Substitutions in a minibinder against sporulation protein YqfC

The target was sporulation protein YqfC from Lachnospiraceae: MQNGLEQAKNHIADSAQIPKDVSMGMPILTITGDSELCVENYRRILEYTSERIRIQTRTGYIKIDGNRLTIIYYSNDDMKIIGKIGTIEYQ

The starting binder was: PPGATVTVTRRPNFINVIATAENGEVAEEAIIEAIREQVGDDEELIRLVTRELEEALEDVPEDEPIKVIVLVNMEGEEPDVLVFLER

Here is the predicted structure of the unmutated complex.
Amino acid sequence: MQNGLEQAKNHIADSAQIPKDVSMGMPILTITGDSELCVENYRRILEYTSERIRIQTRTGYIKIDGNRLTIIYYSNDDMKIIGKIGTIEYQ
Amino acid sequence: PPGATVTVTRRPNFINVIATAENGEVAEEAIIEAIREQVGDDEELIRLVTRELEEALEDVPEDEPIKVIVLVNMEGEEPDVLVFLER
């Protein structure tokens, strides 16, 4: 099954002032206690349930396990997750 | 609604709809109704959400309980719609 098709990381600025190879930074995770998680520089959301969110980054995958997990905001490369965060695992 | 439970989280330019339903058709109907309640007569967005849901449900057996999550981001020039399934 295919989940949504939003996967467009805009990598192209060949005539622009921004070099293409610098457009993608490493993932940055900002954790507030065990209740909020902000992720910057992700590529796409691979799984989303109330107990698991899995995301793709430039260097691999990040799996978040917990309870009552909710994505309350996402954009092209940023998202905010709330709930009860149990584990965060780099895969 | 018969056979569906729906939860909506709304922010400016962002909608998260979670539907737990007795099958994919009921989930789709419930999600579309919920998004229409949020955006009214934005028929272009409704068509996009419907298309993404039907694509995501294409290979799901017709009579299985399912949980469907739809994320909508309307911040940019074109809306983004993501669909996730949990069975």
């Amino acid at each position: 099954m295919q989940n949504g098709l939003e996967q467009a990381k805009n990598h192209i600025a060949d005539s622009a002032q921004i070099p293409k190879d610098v457009s993608m930074g490493m993932p940055i995770l900002t954790i507030t206690g065990d209740s909020e998680l902000c992720v910057e520089n992700y590529r796409r959301i691979l799984e989303y349930t109330s107990e698991r969110i899995r995301i793709q980054t430039r260097t691999g995958y990040i799996k978040i396990d917990g309870n009552r997990l909710t994505i309350i905001y996402y954009s092209n490369d940023d998202m905010k997750i709330i709930g009860k965060i149990g584990t965060i695992e780099y895969q | 609604p018969p056979g569906a439970t729906v939860t909506v989280t709304r922010r400016p330019n962002f909608i998260n709809v979670i539907a737990t339903a007795e099958n994919g058709e009921v989930a789709e109907e419930a999600i579309i109704e919920a998004i229409r309640e949020q955006v009214g007569d934005d028929e272009e967005l409704i068509r996009l959400v419907t298309r993404e849901l039907e694509e995501a449900l294409e290979d799901v057996p017709e009579d299985e309980p399912i949980k469907v999550i739809v994320l909508v981001n309307m911040e940019g020039e074109e809306p983004d719609v993501l669909v996730f399934l949990e069975r």

All structures and binding outcomes here were computed rather than measured, and may be mistaken.

The first design combined V72E and N73L, and it ranked lower than the start. Binder Asn73 had rested against target Tyr74 and hydrogen-bonded to its backbone, while Val72 only grazed it. The variant could not be placed reliably. Losing the amide or adding charge to this strand could each have been responsible.

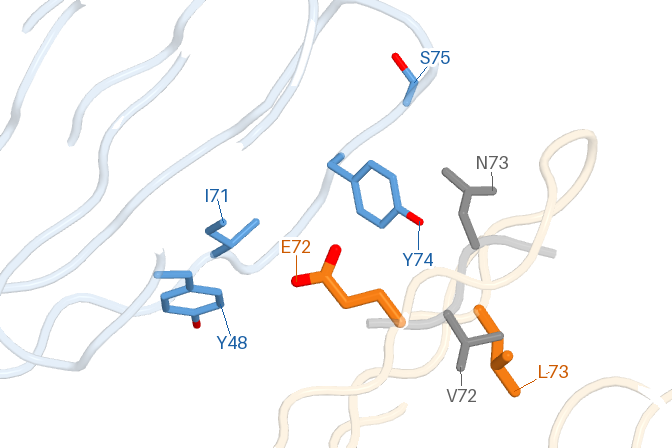
V72E and N73L are overlaid on the earlier pose near target Tyr74 and Ser75, with old side chains gray, new ones orange and target residues blue. Throughout, dashed lines are the polar contacts of just the one model drawn; the text goes by what most predictions agree on, which may be fewer bonds.

A56L with L71W reduced predicted binding. Binder Leu71 had nestled against target Tyr48 and Tyr74, whereas Ala56, in a helix, had no lasting contact. No dependable pose emerged. Tryptophan may have been too bulky beside the tyrosines, though the helix substitution could also have contributed.

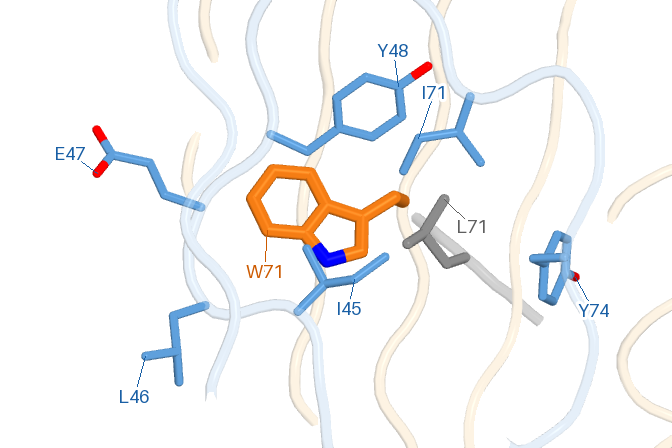
L71W is shown with target Tyr48, Ile71 and Tyr74.

With T7E and D42Y, the design ranked higher and became the incumbent, the best so far and the basis for further substitutions. Neither position touched the target steadily, before or after, so the benefit was presumably indirect. In a shifted pose, binder Asn73 traded its hydrogen bond to the target's Tyr74 backbone for one to Asn76. Binder Glu75 gained a bond to the backbone of that same asparagine, and Glu86 gained one to target Ser50.

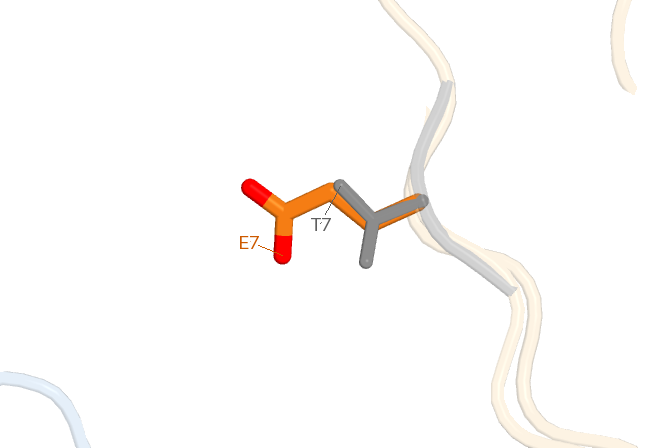
T7E is shown with the old binder overlaid on the new pose and no target residue close enough to draw.

I18V and E75D left predicted binding essentially unchanged, and the incumbent stayed. Valine lost Ile18's faint contact with target Tyr48 and Thr70, and the shorter aspartate let go of target Ser75 and Asn76. Binder Asn73 returned to its earlier partner, and Glu86 lost its bond to the target's Ser50 backbone. These contacts appeared dispensable or replaceable.

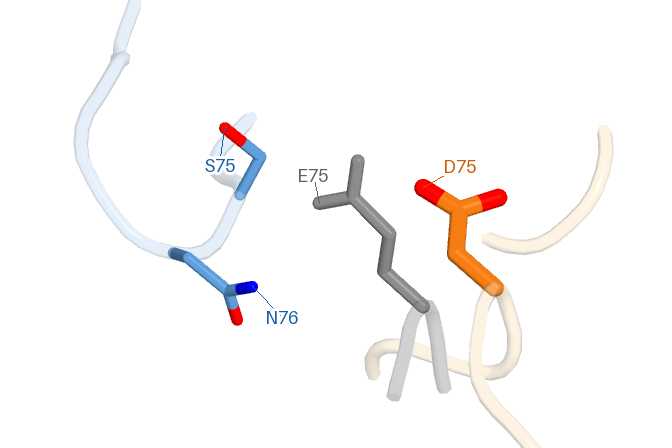
E75D is shown with target Ser75 and Asn76.

The design carrying R11H and L82Q ranked lower. Both original residues had touched the target only lightly, whereas His11 hydrogen-bonded to the backbone of target Ile72, and Gln82 to target Tyr74. Polar groups must shed water to form such bonds, and perhaps that cost was not repaid.

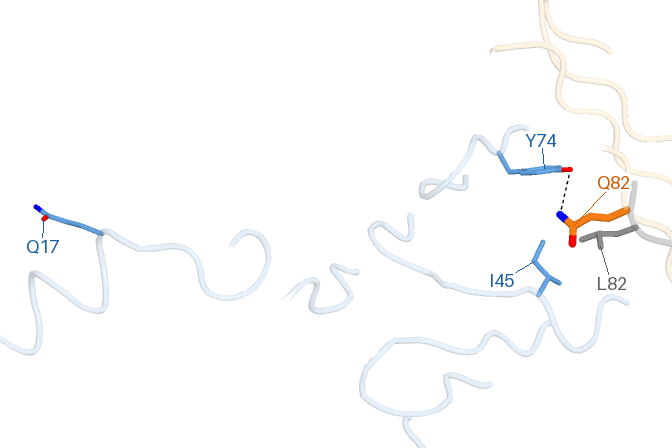
L82Q appears with target Gln17, Ile45 and Tyr74.

N16I together with V83F reduced predicted binding. Binder Asn16 had hydrogen-bonded to the target's Tyr48 and Ile71 backbone, which an isoleucine side chain cannot do, while Val83 had made no steady contact. Losing those bonds was a plausible cause, but the new pose was too uncertain to interpret.

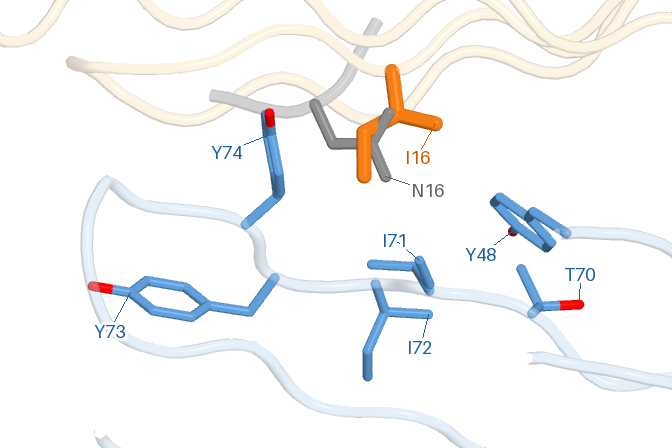
N16I is shown near target Tyr48 and Ile71.

Pairing E75D with E86D made no clear difference to the ranking, and neither was kept. Binder Asp75 bonded to target Tyr73 instead of Asn76. Binder Asp86 retained contact with the target's Thr49 and Ser50 backbone but lost the bond to the serine side chain. New bonds from binder Asn73 and the Asp80 backbone to target Tyr74 may have compensated.

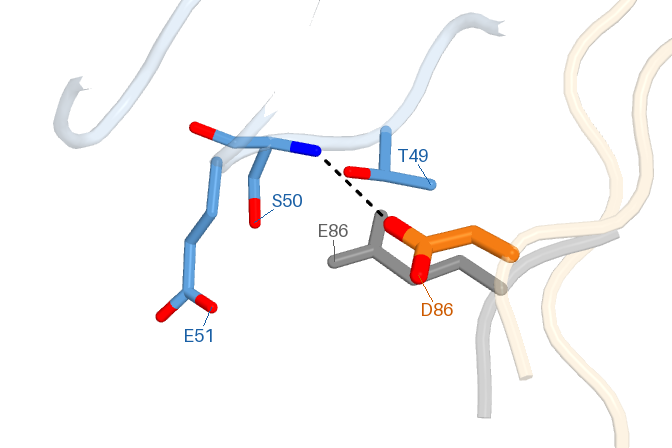
E86D is shown with target Thr49, Ser50 and Glu51.

T9I and E43P improved predicted binding, and both were carried forward. Binder Ile9 lay against target Ile72, as threonine had, and a fully nonpolar side chain may have suited that neighbor better. Pro43, like the glutamate it replaced, made no steady target contact, but it might have steadied the start of its helix. Their contributions could not be separated.

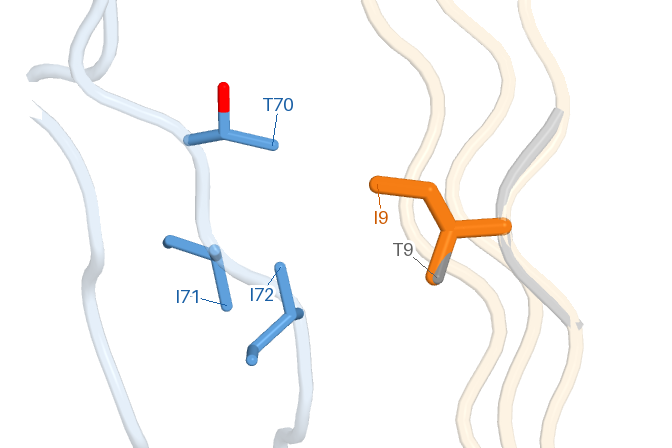
T9I is shown near target Ile72, with the old binder overlaid on the new pose.

With E86D and R87L, predicted binding was about the same, so the incumbent stood. Binder Asp86 again kept target Thr49 and the Ser50 backbone while losing the serine side chain, and it now lay near the like charge of target Glu51. Neither drawback showed in the ranking. Binder position 87 had no stable contact in either form.

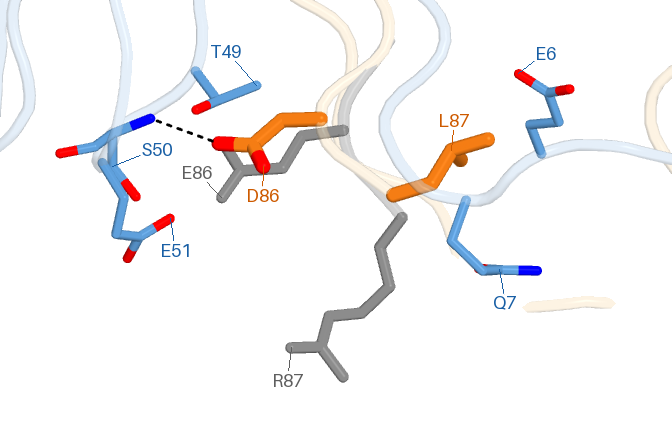
E86D and R87L appear with target Thr49, Ser50 and Glu51, with the old binder overlaid on the new pose.

A design with N16L and E75H ranked far lower. Binder Leu16 merely brushed target Tyr48, Thr70 and Ile71, without asparagine's hydrogen bonds, and His75 gave up glutamate's bonds to target Asn76. Removing polar contacts at two separate sites may explain the size of the drop, which came despite a new contact between binder Asn73 and target Ser75.

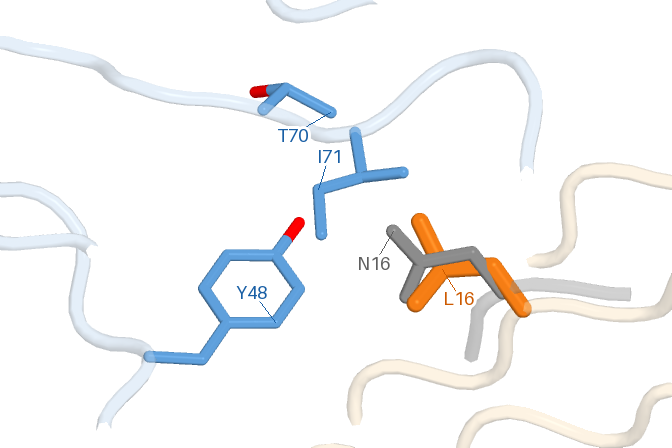
N16L is shown with target Tyr48, Thr70 and Ile71.

Combining N16L with E55K reduced predicted binding. Leucine again forfeited the bonds to target Tyr48 and Ile71, while binder position 55, in a helix, had no steady contact with either charge. The milder loss hinted that E75H had added to the previous one.

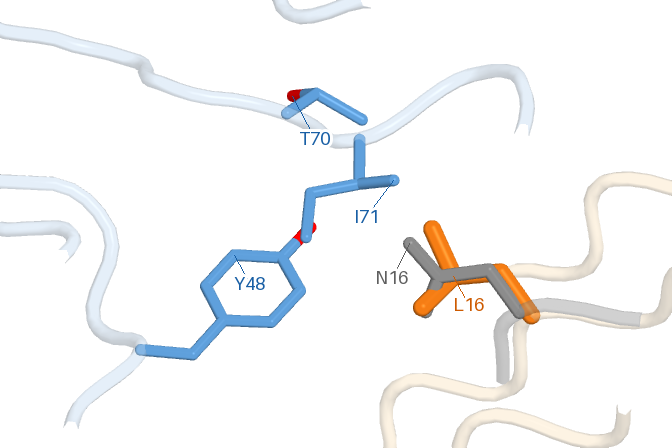
Target Tyr48, Thr70 and Ile71 are drawn around N16L.

I9L plus K67N ranked below the incumbent. Binder Leu9 still leaned on target Ile72, and Asn67 lost lysine's slight touch on target Ser50. As the pose moved, binder Glu75 and Glu86 lost their bonds to the target backbone at Asn76 and Ser50, respectively. That rearrangement may have mattered more than the local changes.

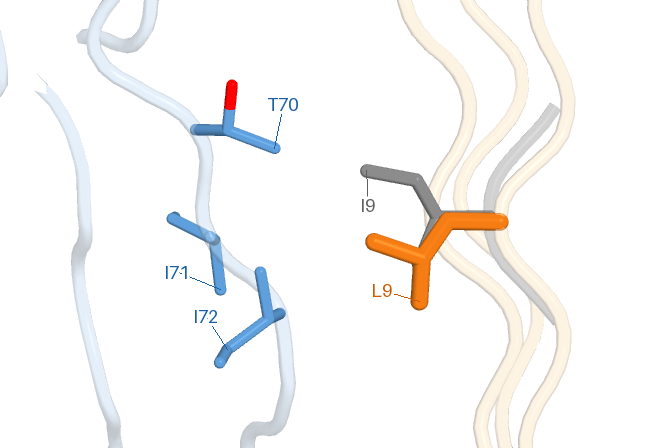
I9L is shown with target Thr70, Ile71 and Ile72.

R11F and D80V greatly reduced predicted binding. Binder Phe11 skimmed target Ile72 just as arginine had, Val80 lost aspartate's marginal contact with target Tyr74, and Glu75 lost its bond to the target's Asn76 backbone. These modest changes did not readily explain so large a fall.

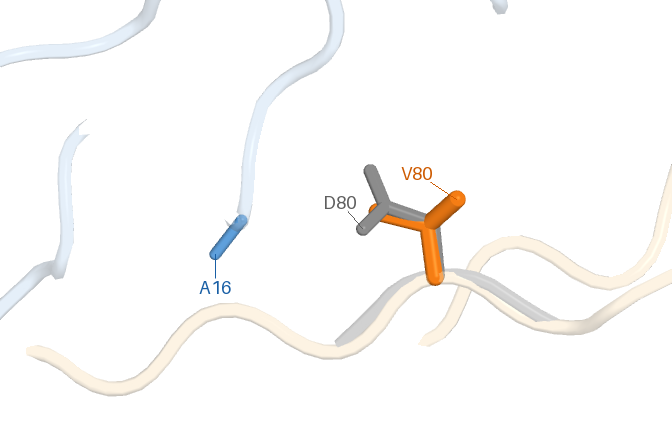
D80V appears with target Ala16, with the old binder overlaid on the new pose.

The next design, E55K with F84Y, ranked lower. Binder Tyr84 preserved phenylalanine's contacts with target Ile45, Glu47 and Tyr48 and added a hydrogen bond to the Ile45 backbone, in a shifted pose. The hydroxyl may have been costly to bury, although an indirect effect of binder Lys55, still outside the interface, could not be excluded.

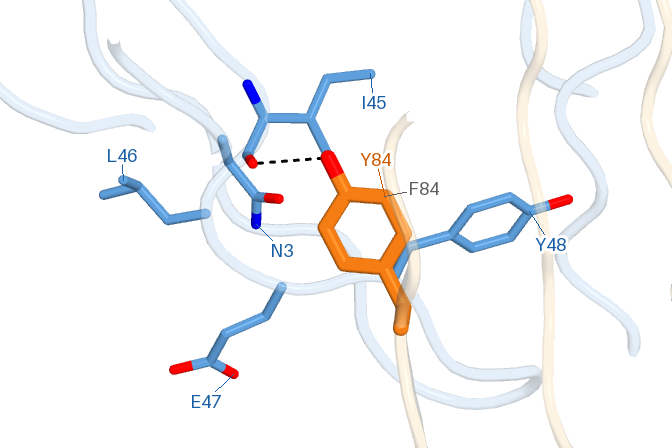
F84Y is shown with target Ile45, Glu47 and Tyr48, with the old binder overlaid on the new pose.

N16L alone reduced predicted binding. The hydrogen bonds to target Tyr48 and the Ile71 backbone again gave way to glancing contact, and new packing against target Ser75 and Asn76 did not make up for it. Because leucine is close to asparagine in size, this isolated substitution pointed to the amide's chemistry as what mattered.

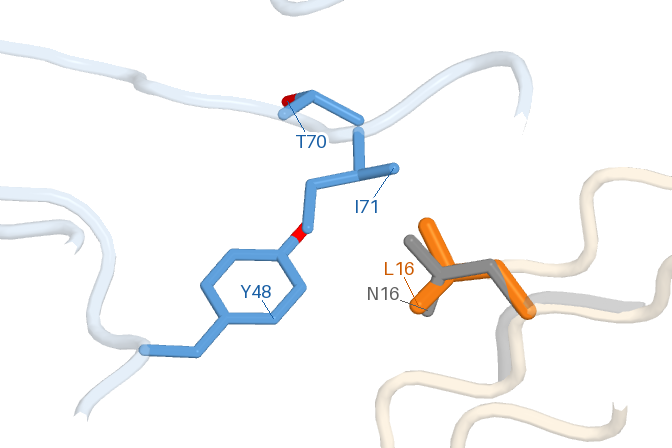
N16L appears beside target Tyr48, Thr70 and Ile71.

D80E alone improved predicted binding and gave a new incumbent. Where binder Asp80 had scarcely reached target Tyr74, glutamate both lay against it and hydrogen-bonded to it as the pose adjusted. The charge was the same, so the reach of an extra methylene was the likely advantage.

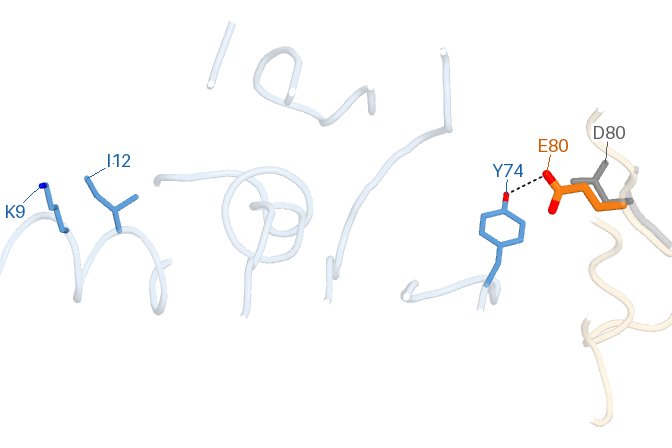
D80E is shown with target Lys9, Ile12 and Tyr74.

At the same position, E80F ranked lower. Binder Phe80 contacted target Tyr74, Ser75 and Asn76, bonding to the tyrosine through its own backbone. The pose shifted, bringing binder Arg11 and Asn13 against the target, but Ile9 left target Ile72 and Asn16 lost its hydrogen bonds. The ring seemingly gained local contact at the expense of more valuable interactions.

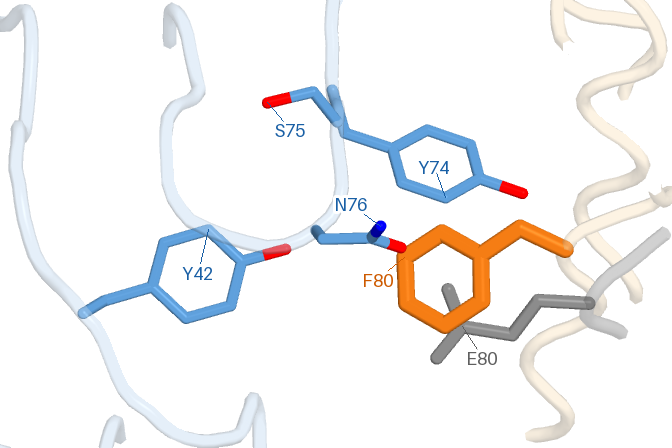
E80F is shown with target Tyr74, Ser75 and Asn76.

R11L with F84I sharply reduced predicted binding. Binder Phe84 had spanned target Ile45, Glu47 and Tyr48, while Arg11 had only grazed target Ile72. The variant had no trustworthy placement. Isoleucine probably could not replace the broad, flat ring, though R11L may have shared the blame.

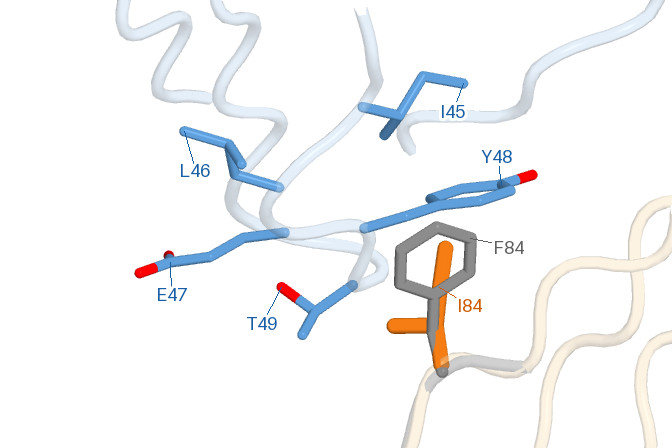
F84I is overlaid on the earlier pose beside target Ile45, Glu47 and Tyr48.

The best design overall carried T7E, T9I, D42Y, E43P and D80E, had a confidently predicted interface and ranked far higher than the start: PPGATVEVIRRPNFINVIATAENGEVAEEAIIEAIREQVGDYPELIRLVTRELEEALEDVPEDEPIKVIVLVNMEGEEPEVLVFLER

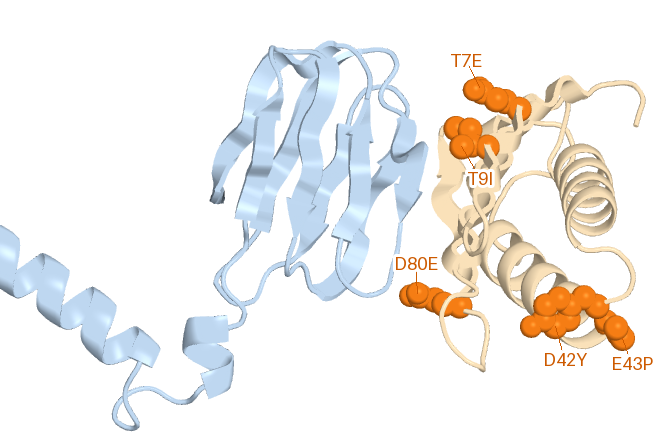
The final complex is shown with the target pale blue, the binder pale orange and side chains that differ from the start as orange spheres.

The predictions favored a binder sheet presenting nonpolar side chains to the target's strands. Binder Phe14 covered target Ile71 through Tyr74, and Phe84 covered target Ile45, Glu47 and Tyr48. Binder Ile69 and Leu71 met target Tyr48, Leu82 met target Tyr74, and Ile9 met target Ile72. Of these, Phe14 and Ile69 were never varied.

Among the binder's polar positions, the clearest preferences were asparagine at 16, bonding to target Tyr48 and the Ile71 backbone, and glutamate at 80, long enough to engage target Tyr74. Binder Asn73 and Glu75 held target Asn76, and Glu86 held target Ser50, with aspartate tolerated at 75 and 86. The predictions argued against nonpolar replacements at binder positions 16 and 80. On the weaker evidence of paired substitutions, they also disfavored extra bulk at 71, leucine at 73, added polarity at 82 or 84, and loss of the ring at 84.